The target is a thioredoxin family protein from Enterococcus.

Target sequence: MKNFEDQKQPVEISEKESRVIVFYRDDCPDCQKVFPFLYARNLVFNDLLFVNMNSESNRKYIDQYSLESVPTFVSKGDFYSGISLEKIYSLIQQED

Starting nanobody, numbered sequentially along the chain: EVQLVESGGGLVQPGGSLRLSCAASGRTDDVAVMGWYRQAPGKGRELVAGILTINGDTGYADSVKGRFTISRDNAKNTLYLQMNSLRPEDTAVYYCAFVFFTIRDGDLPRKIYWGQGTLVTVSS

Structure prediction before any mutation:
Amino acid sequence: MKNFEDQKQPVEISEKESRVIVFYRDDCPDCQKVFPFLYARNLVFNDLLFVNMNSESNRKYIDQYSLESVPTFVSKGDFYSGISLEKIYSLIQQED
Amino acid sequence: EVQLVESGGGLVQPGGSLRLSCAASGRTDDVAVMGWYRQAPGKGRELVAGILTINGDTGYADSVKGRFTISRDNAKNTLYLQMNSLRPEDTAVYYCAFVFFTIRDGDLPRKIYWGQGTLVTVSS
């Protein structure tokens, strides 16, 4: 089993990234409301890429993705900022 | 506390079928994922199939899609894996897993309950 001791590791996002990107912060109560669902989803489907914005190296994505709040979910062509599981799930499913 | 007991493994010829069972006892109310993993000799343990308990969605490793089906018994606390069209590369020890995800002050999910495993051998 992979060790998840440090979620602040730098993340490189490929131009060909097919996973839904999840931008979040550790000090984000809204993020914590949806994370059990997201972690369970990703364990089964492996279709989410988590990017921790507390990491300094990941802050380059603030300008690149015009991030204004967390959590923010990004799929090619679409994004959603918020905690509605229905909207999050709809964005995840549309990638296929 | 959860205890998992697998059964149904054995020796089968290529093309054959097996049905694995996983009997669970204990507290399962907060299980987030019910899954089957396998570990072939010299390889890491990999997820084969899983059920998201929040909505019942099922997912499969690409290598088993269309051949394996994960399901739950409505009588509760039993997880199944129907394995059809078995191939020699499916040979592995199969493990039932119940996964609990909680976030407490930044902690990652740390509670995975494993069975002892059941051996599946696919060979002529």

All structures and binding effects described here are computed predictions, not experimental measurements.

## Step 1: Gly50 and Ile103

What happens on mutating the binder's glycine 50 to histidine and isoleucine 103 to leucine? Gly50 in CDR2 grazes target Val44, while Ile103 in CDR3 rests against target Gln32 and Pro36.

Prediction: The variant is expected to be a much weaker binder than the starting design, which remains the current lead. No reliable bound arrangement emerges, and the effects of the two mutations cannot be separated.

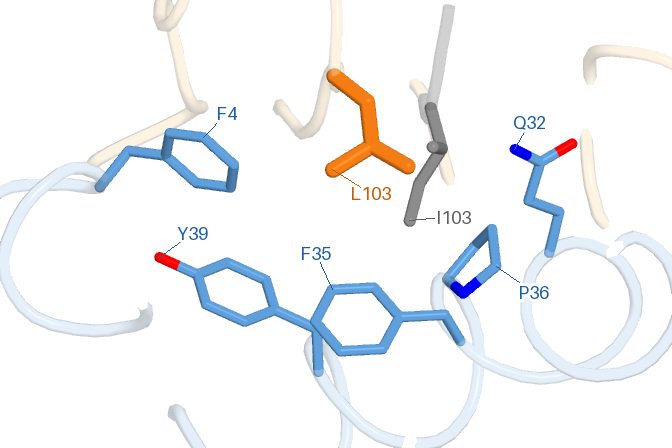
Isoleucine 103 to leucine near target Gln32 and Pro36, with the old side chain gray, the new one orange and target residues blue. Here and below, any dashes link polar atoms that lie close in one sampled model; the text follows the consensus of the predictions, so the two can differ.

## Step 2: Val33

Val33 in CDR1 sits against target Ala40, Leu43 and Val44. What does mutating valine 33 to isoleucine do?

Prediction: The design is far inferior by the score and cannot be placed on the target with confidence. Isoleucine is only one carbon larger, which suggests that this hydrophobic contact has little room to spare.

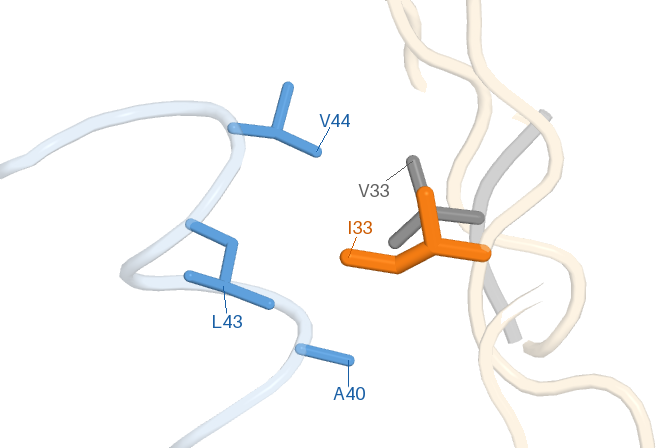
Valine 33 to isoleucine beside target Ala40, Leu43 and Val44.

## Step 3: Thr58

How does the binder respond to mutating threonine 58 to tryptophan, at a CDR2 position that only brushes target Phe45?

Prediction: The modelled interface deteriorates sharply, leaving no dependable complex. The large indole ring may be hard to accommodate at this edge of the site.

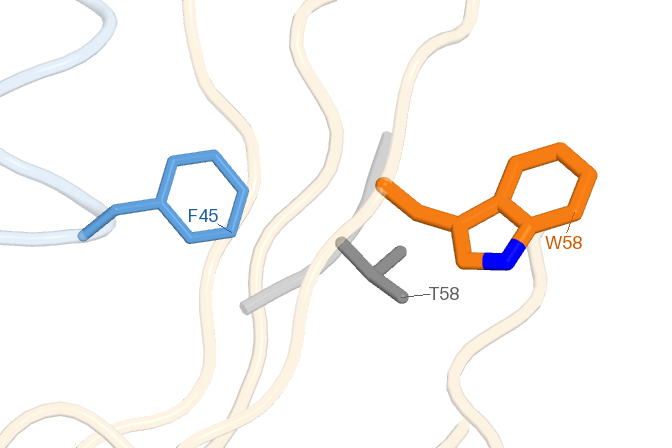
Threonine 58 to tryptophan with target Phe45.

## Step 4: Leu52 and Phe101

Leu52 in CDR2 contacts target Ala40, Arg41, Val44 and Phe45, and Phe101 in CDR3 lies on target Pro36, Tyr39 and Ala40. What follows from mutating leucine 52 to tryptophan and phenylalanine 101 to methionine?

Prediction: A much weaker binder is expected, with no well-defined position on the target. Added bulk at 52, the loss of a flat ring at 101, or both could be responsible.

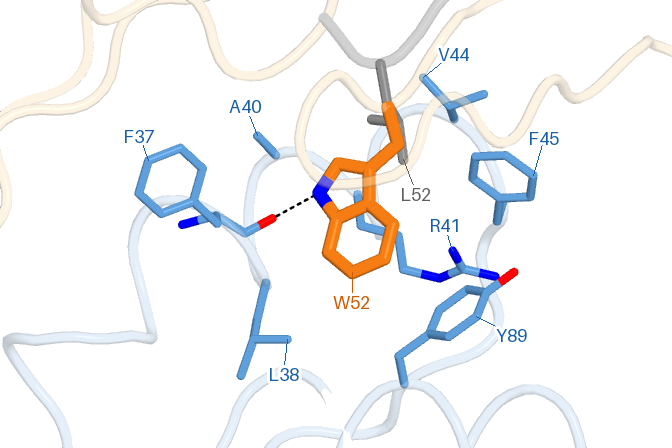
Leucine 52 to tryptophan among target Ala40, Arg41, Val44 and Phe45.

## Step 5: Gly59 and Leu108

What comes of mutating glycine 59 to phenylalanine and leucine 108 to phenylalanine? Gly59 in CDR2 lightly touches target Val44 and Phe45, and Leu108 in CDR3 leans on target Phe4 and Tyr39.

Prediction: By the score, this pair is far inferior to the current lead. The binding geometry becomes uncertain, so although either new ring might crowd the interface, neither can be singled out.

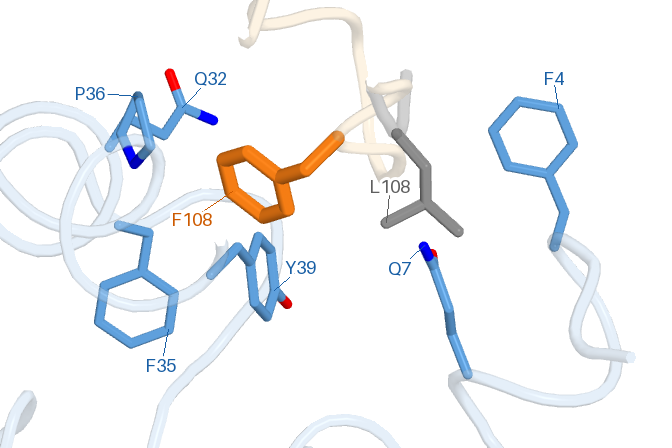
Leucine 108 to phenylalanine near target Phe4, Phe35 and Tyr39.

## Step 6: Leu52

What does mutating leucine 52 to tryptophan do alone, given that this CDR2 leucine nestles among target Ala40, Arg41, Val44 and Phe45?

Prediction: The modelled interface deteriorates severely, and no convincing complex forms. This mutation is damaging even with the binder's Phe101 intact, probably because tryptophan is too large for the space that leucine fills.

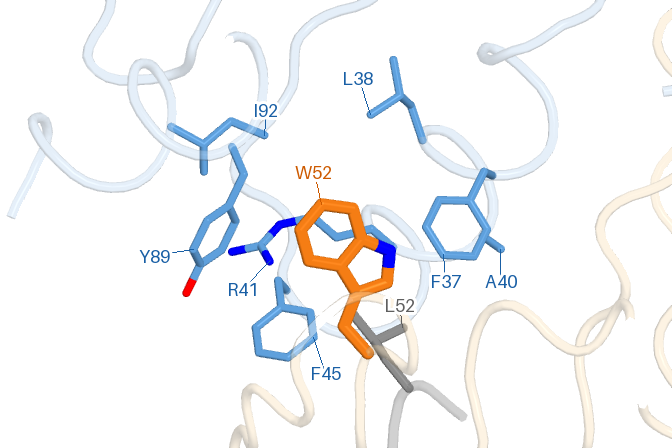
Leucine 52 to tryptophan with target Phe37, Ala40, Arg41 and Phe45.

## Step 7: Thr58 and Phe101

Thr58 in CDR2 skims target Phe45, while Phe101 in CDR3 covers target Pro36, Tyr39 and Ala40. What is the effect of mutating threonine 58 to alanine and phenylalanine 101 to tyrosine?

Prediction: This design is expected to be a stronger binder and becomes the current lead, carrying both mutations forward. Ala58 still only skims target Phe45. Tyr101 keeps the ring's contacts and adds a hydrogen bond to the backbone of target Tyr39. That bond is a plausible source of the gain, though a contribution from Ala58 cannot be excluded.

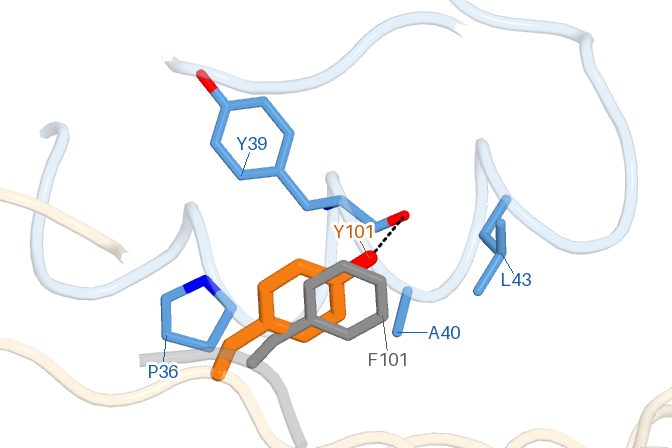
Phenylalanine 101 to tyrosine against target Pro36, Tyr39 and Ala40.

## Step 8: Leu52 and Ile54

How does CDR2 take mutating leucine 52 to phenylalanine and isoleucine 54 to asparagine? Leu52 meets target Ala40, Arg41, Val44 and Phe45, and Ile54 rests on target Phe37.

Prediction: The result is far inferior by the score and lacks a trustworthy binding mode. Phenylalanine may crowd position 52 as tryptophan seems to, while polar asparagine may be a poor partner for target Phe37.

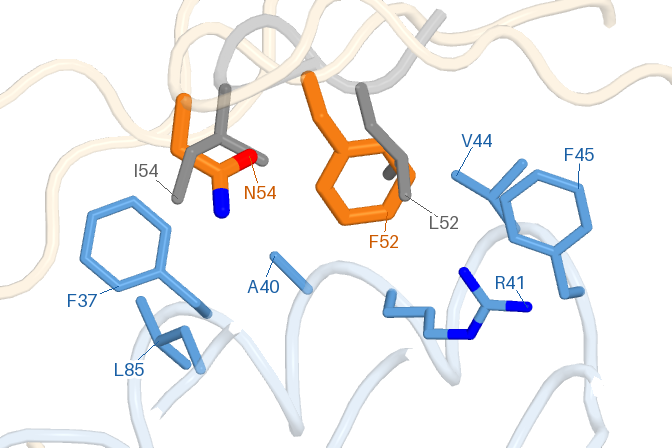
Leucine 52 to phenylalanine and isoleucine 54 to asparagine near target Phe37, Arg41 and Phe45.

## Step 9: Ile54 and Gly106

Ile54 in CDR2 contacts target Phe37, and Gly106 in CDR3 just reaches target Gln32. What happens on mutating isoleucine 54 to proline and glycine 106 to aspartate?

Prediction: The variant is expected to be a far weaker binder, and its placement is unresolved. Both introducing proline and removing glycine restrict the backbone, so either loop might be distorted.

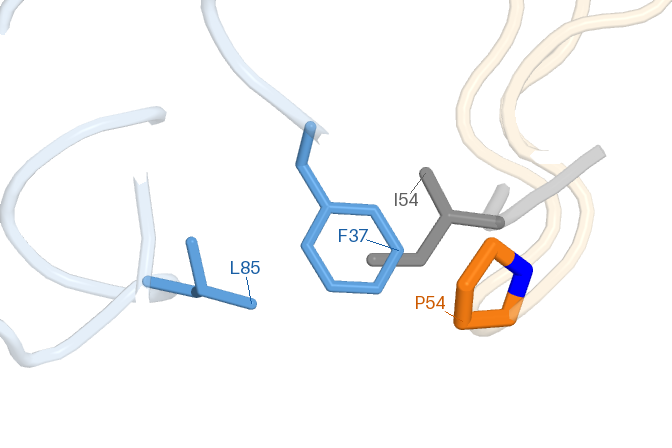
Isoleucine 54 to proline beside target Phe37 and Leu85.

## Step 10: Pro109

What does mutating proline 109 to glycine do, at a CDR3 position with no consistent target contact?

Prediction: The design is superior by the score, so Gly109 joins the current lead. It touches target Met1 only faintly, and the neighbouring binder residue Leu108 loses a contact with target Phe35. These contacts do not explain the gain, although a more flexible backbone might let the loop settle more comfortably.

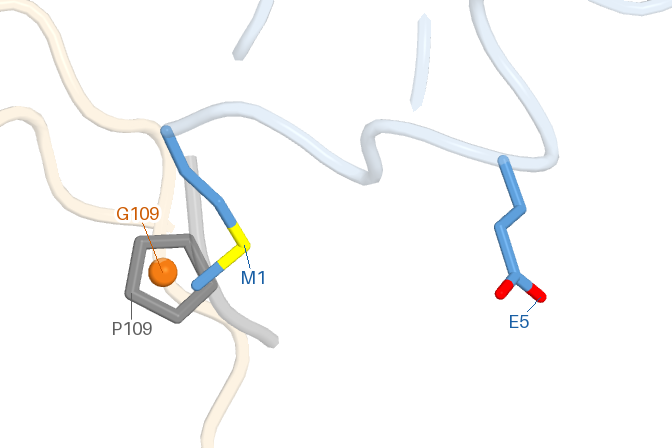
Proline 109 to glycine with target Met1 and Glu5.

## Step 11: Ala32

Ala32 in CDR1 makes marginal contact with target Ala40. How does mutating alanine 32 to lysine turn out?

Prediction: The modelled interface improves, and Lys32 is kept in the current lead. The lysine lies against target Phe37. Elsewhere, binder Ile54 gains contact with target Tyr89, and binder Asp57 forms a hydrogen bond to target Gln93. No salt bridge appears for the lysine, so the benefit may come from its long hydrocarbon stem reaching the aromatic ring, along with the adjustments in CDR2.

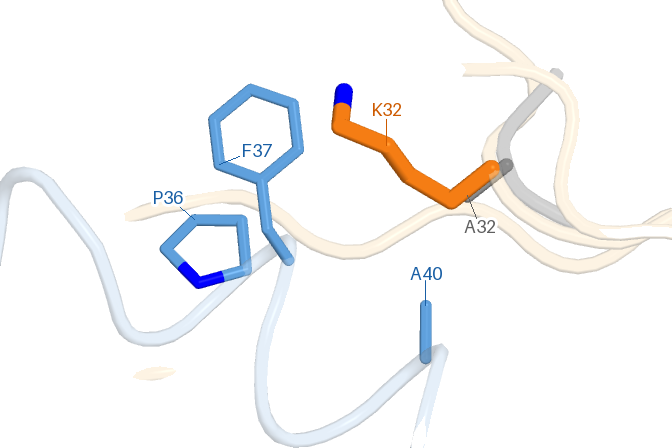
Alanine 32 to lysine near target Pro36, Phe37 and Ala40.

## Step 12: Gly50

What results from mutating glycine 50 to lysine, where CDR2 passes just within reach of target Val44?

Prediction: A much weaker binder than the current lead is expected, with no reliable complex to inspect. Both this and the earlier histidine variant fit the idea that position 50 lacks room for a large side chain.

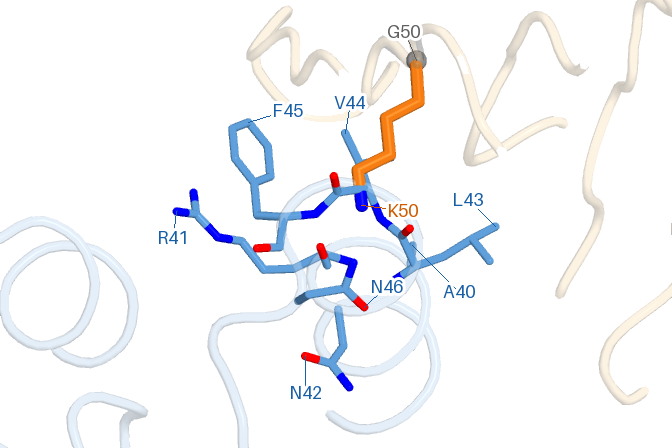
Glycine 50 to lysine, laid onto the earlier design's pose, near target Leu43, Val44 and Phe45.

## Step 13: Tyr101 and Asp107

In CDR3, Tyr101 contacts target Pro36, Tyr39 and Ala40 and bonds to the Tyr39 backbone, while Asp107 touches target Asn3. What about mutating tyrosine 101 to asparagine and aspartate 107 to serine?

Prediction: The modelled interface deteriorates greatly, and the binder shifts. Asn101 retains only target Pro36, while Ser107 meets target Asp6 and hydrogen bonds to target Lys8. Binder Ile54 loses target Tyr89, and binder Asp57 loses its salt bridge with target Arg41 and its bond to target Gln93. Removing the ring is a likely cause, though the serine may contribute.

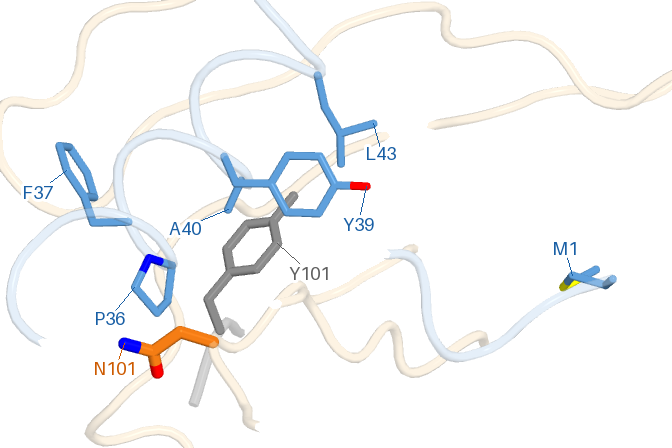
Tyrosine 101 to asparagine with target Pro36, Tyr39 and Ala40.

## Step 14: Asp30

Asp30 in CDR1 has no lasting contact with the target. What follows from mutating aspartate 30 to glycine?

Prediction: The variant is about level by the score, and the current lead stays as it is. Gly30 makes no steady contact either, suggesting that this side chain matters little to the interface.

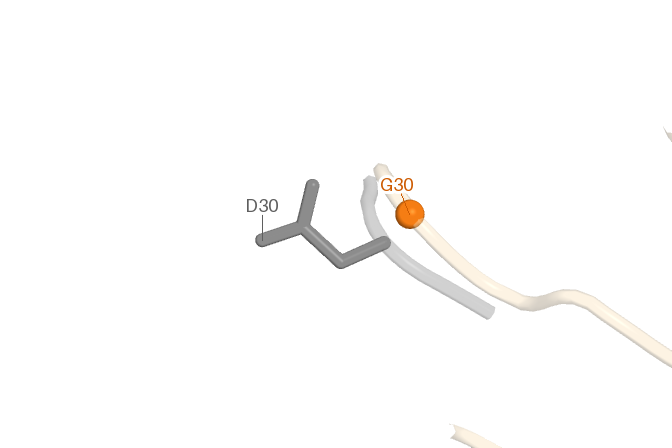
Aspartate 30 to glycine, with no target residue close enough to be drawn.

## Step 15: Gly59 and Tyr101

What is the effect of mutating glycine 59 to arginine and tyrosine 101 to glutamate? Gly59 in CDR2 grazes target Val44 and Phe45, and Tyr101 in CDR3 spans target Pro36, Tyr39 and Ala40, bonding to the Tyr39 backbone.

Prediction: This combination is far inferior by the score. Arg59 presses against target Val44 and Phe45 and hydrogen bonds to the Phe45 backbone, but Glu101 keeps only target Pro36 and Ala40. Binder Val33 also loses target Leu43, and binder Leu52 loses target Ala40 and Val44. The new contacts at the edge apparently cannot offset poorer packing at the centre.

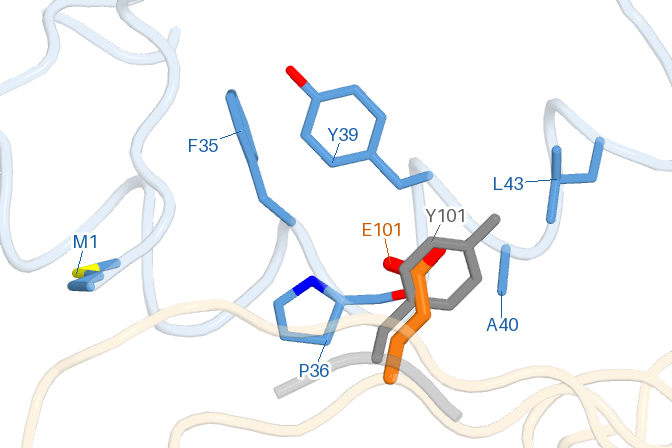
Tyrosine 101 to glutamate near target Pro36, Tyr39, Ala40 and Leu43.

## Step 16: Tyr101

What does mutating tyrosine 101 to serine do alone? This CDR3 tyrosine lies over target Pro36, Tyr39 and Ala40, with its hydrogen bond to the Tyr39 backbone.

Prediction: The design is expected to be a much weaker binder. Ser101 touches target Pro36 and Ala40 and bonds to the Pro36 backbone, but loses Tyr39, and the binder moves. Binder Lys32, Leu52 and Thr102 pick up target Ala40, Phe37 and Phe4, respectively, while Val33 and Leu52 lose the same contacts as in the previous step. A hydroxyl alone seems insufficient, and the ring probably helps hold the binder in register.

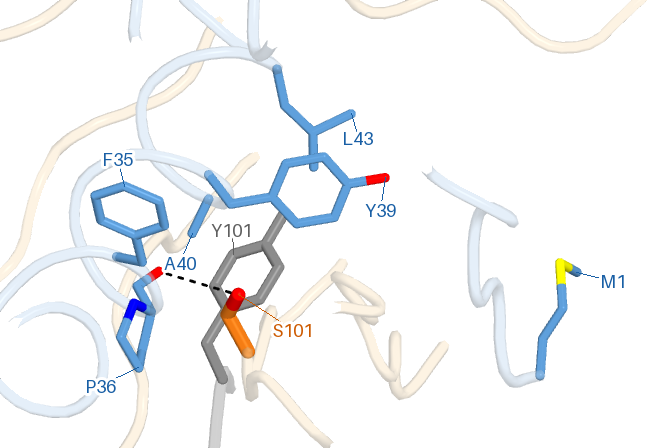
Tyrosine 101 to serine beside target Pro36, Tyr39 and Ala40.

## Step 17: Gly109

Gly109 in CDR3 brushes target Met1 and Lys2. How does the design respond to mutating glycine 109 to aspartate?

Prediction: Expected binding is essentially unchanged, and the current lead keeps glycine. Asp109 has no persistent target contact. The earlier gain here may therefore owe more to removing proline than to glycine itself.

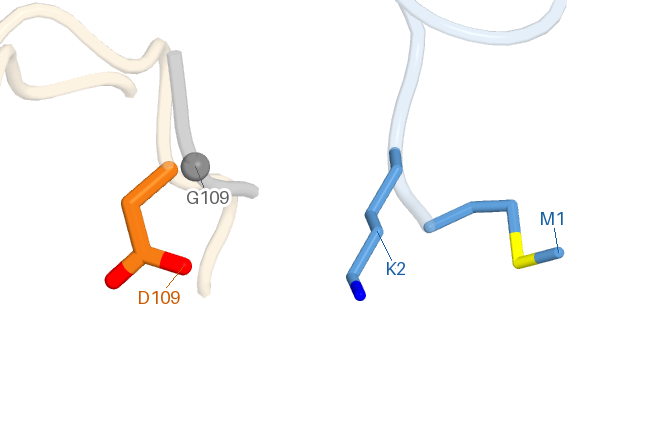
Glycine 109 to aspartate with target Met1 and Lys2.

## Which design comes out ahead?

The best design carries alanine 32 to lysine, threonine 58 to alanine, phenylalanine 101 to tyrosine and proline 109 to glycine. It is far superior to the start by the score, and its interface is predicted with confidence.

Final sequence: EVQLVESGGGLVQPGGSLRLSCAASGRTDDVKVMGWYRQAPGKGRELVAGILTINGDAGYADSVKGRFTISRDNAKNTLYLQMNSLRPEDTAVYYCAFVFYTIRDGDLGRKIYWGQGTLVTVSS

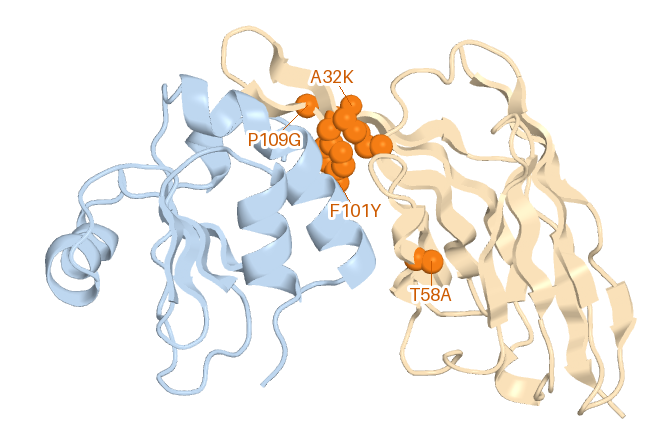
The whole final complex, with the target pale blue, the binder pale orange and side chains that differ from the start as orange spheres.

## What does this target want from a binder?

The predictions favor closely fitted hydrophobic contacts along the target's helical stretch from Pro36 to Phe45. Binder Val33 and Leu52 supply modest aliphatic side chains at the centre, and position 101 favors an aromatic ring, with tyrosine also bonding to the target backbone. Binder Leu47, Val99, Ile103 and Leu108 extend the packing, though none is varied alone.

Around this core, the predictions favor binder Lys32 and Ile54 against target Phe37, and a residue other than proline at binder position 109. Binder Asp57 provides modelled polar links to target Arg41 and Gln93.

They disfavor enlarging binder Val33 or Leu52, placing large side chains at 50 or 58, and replacing Tyr101 with a polar residue that has no ring. Bulk at 59 and asparagine or proline at 54 also warrant caution, although that evidence comes only from paired mutations.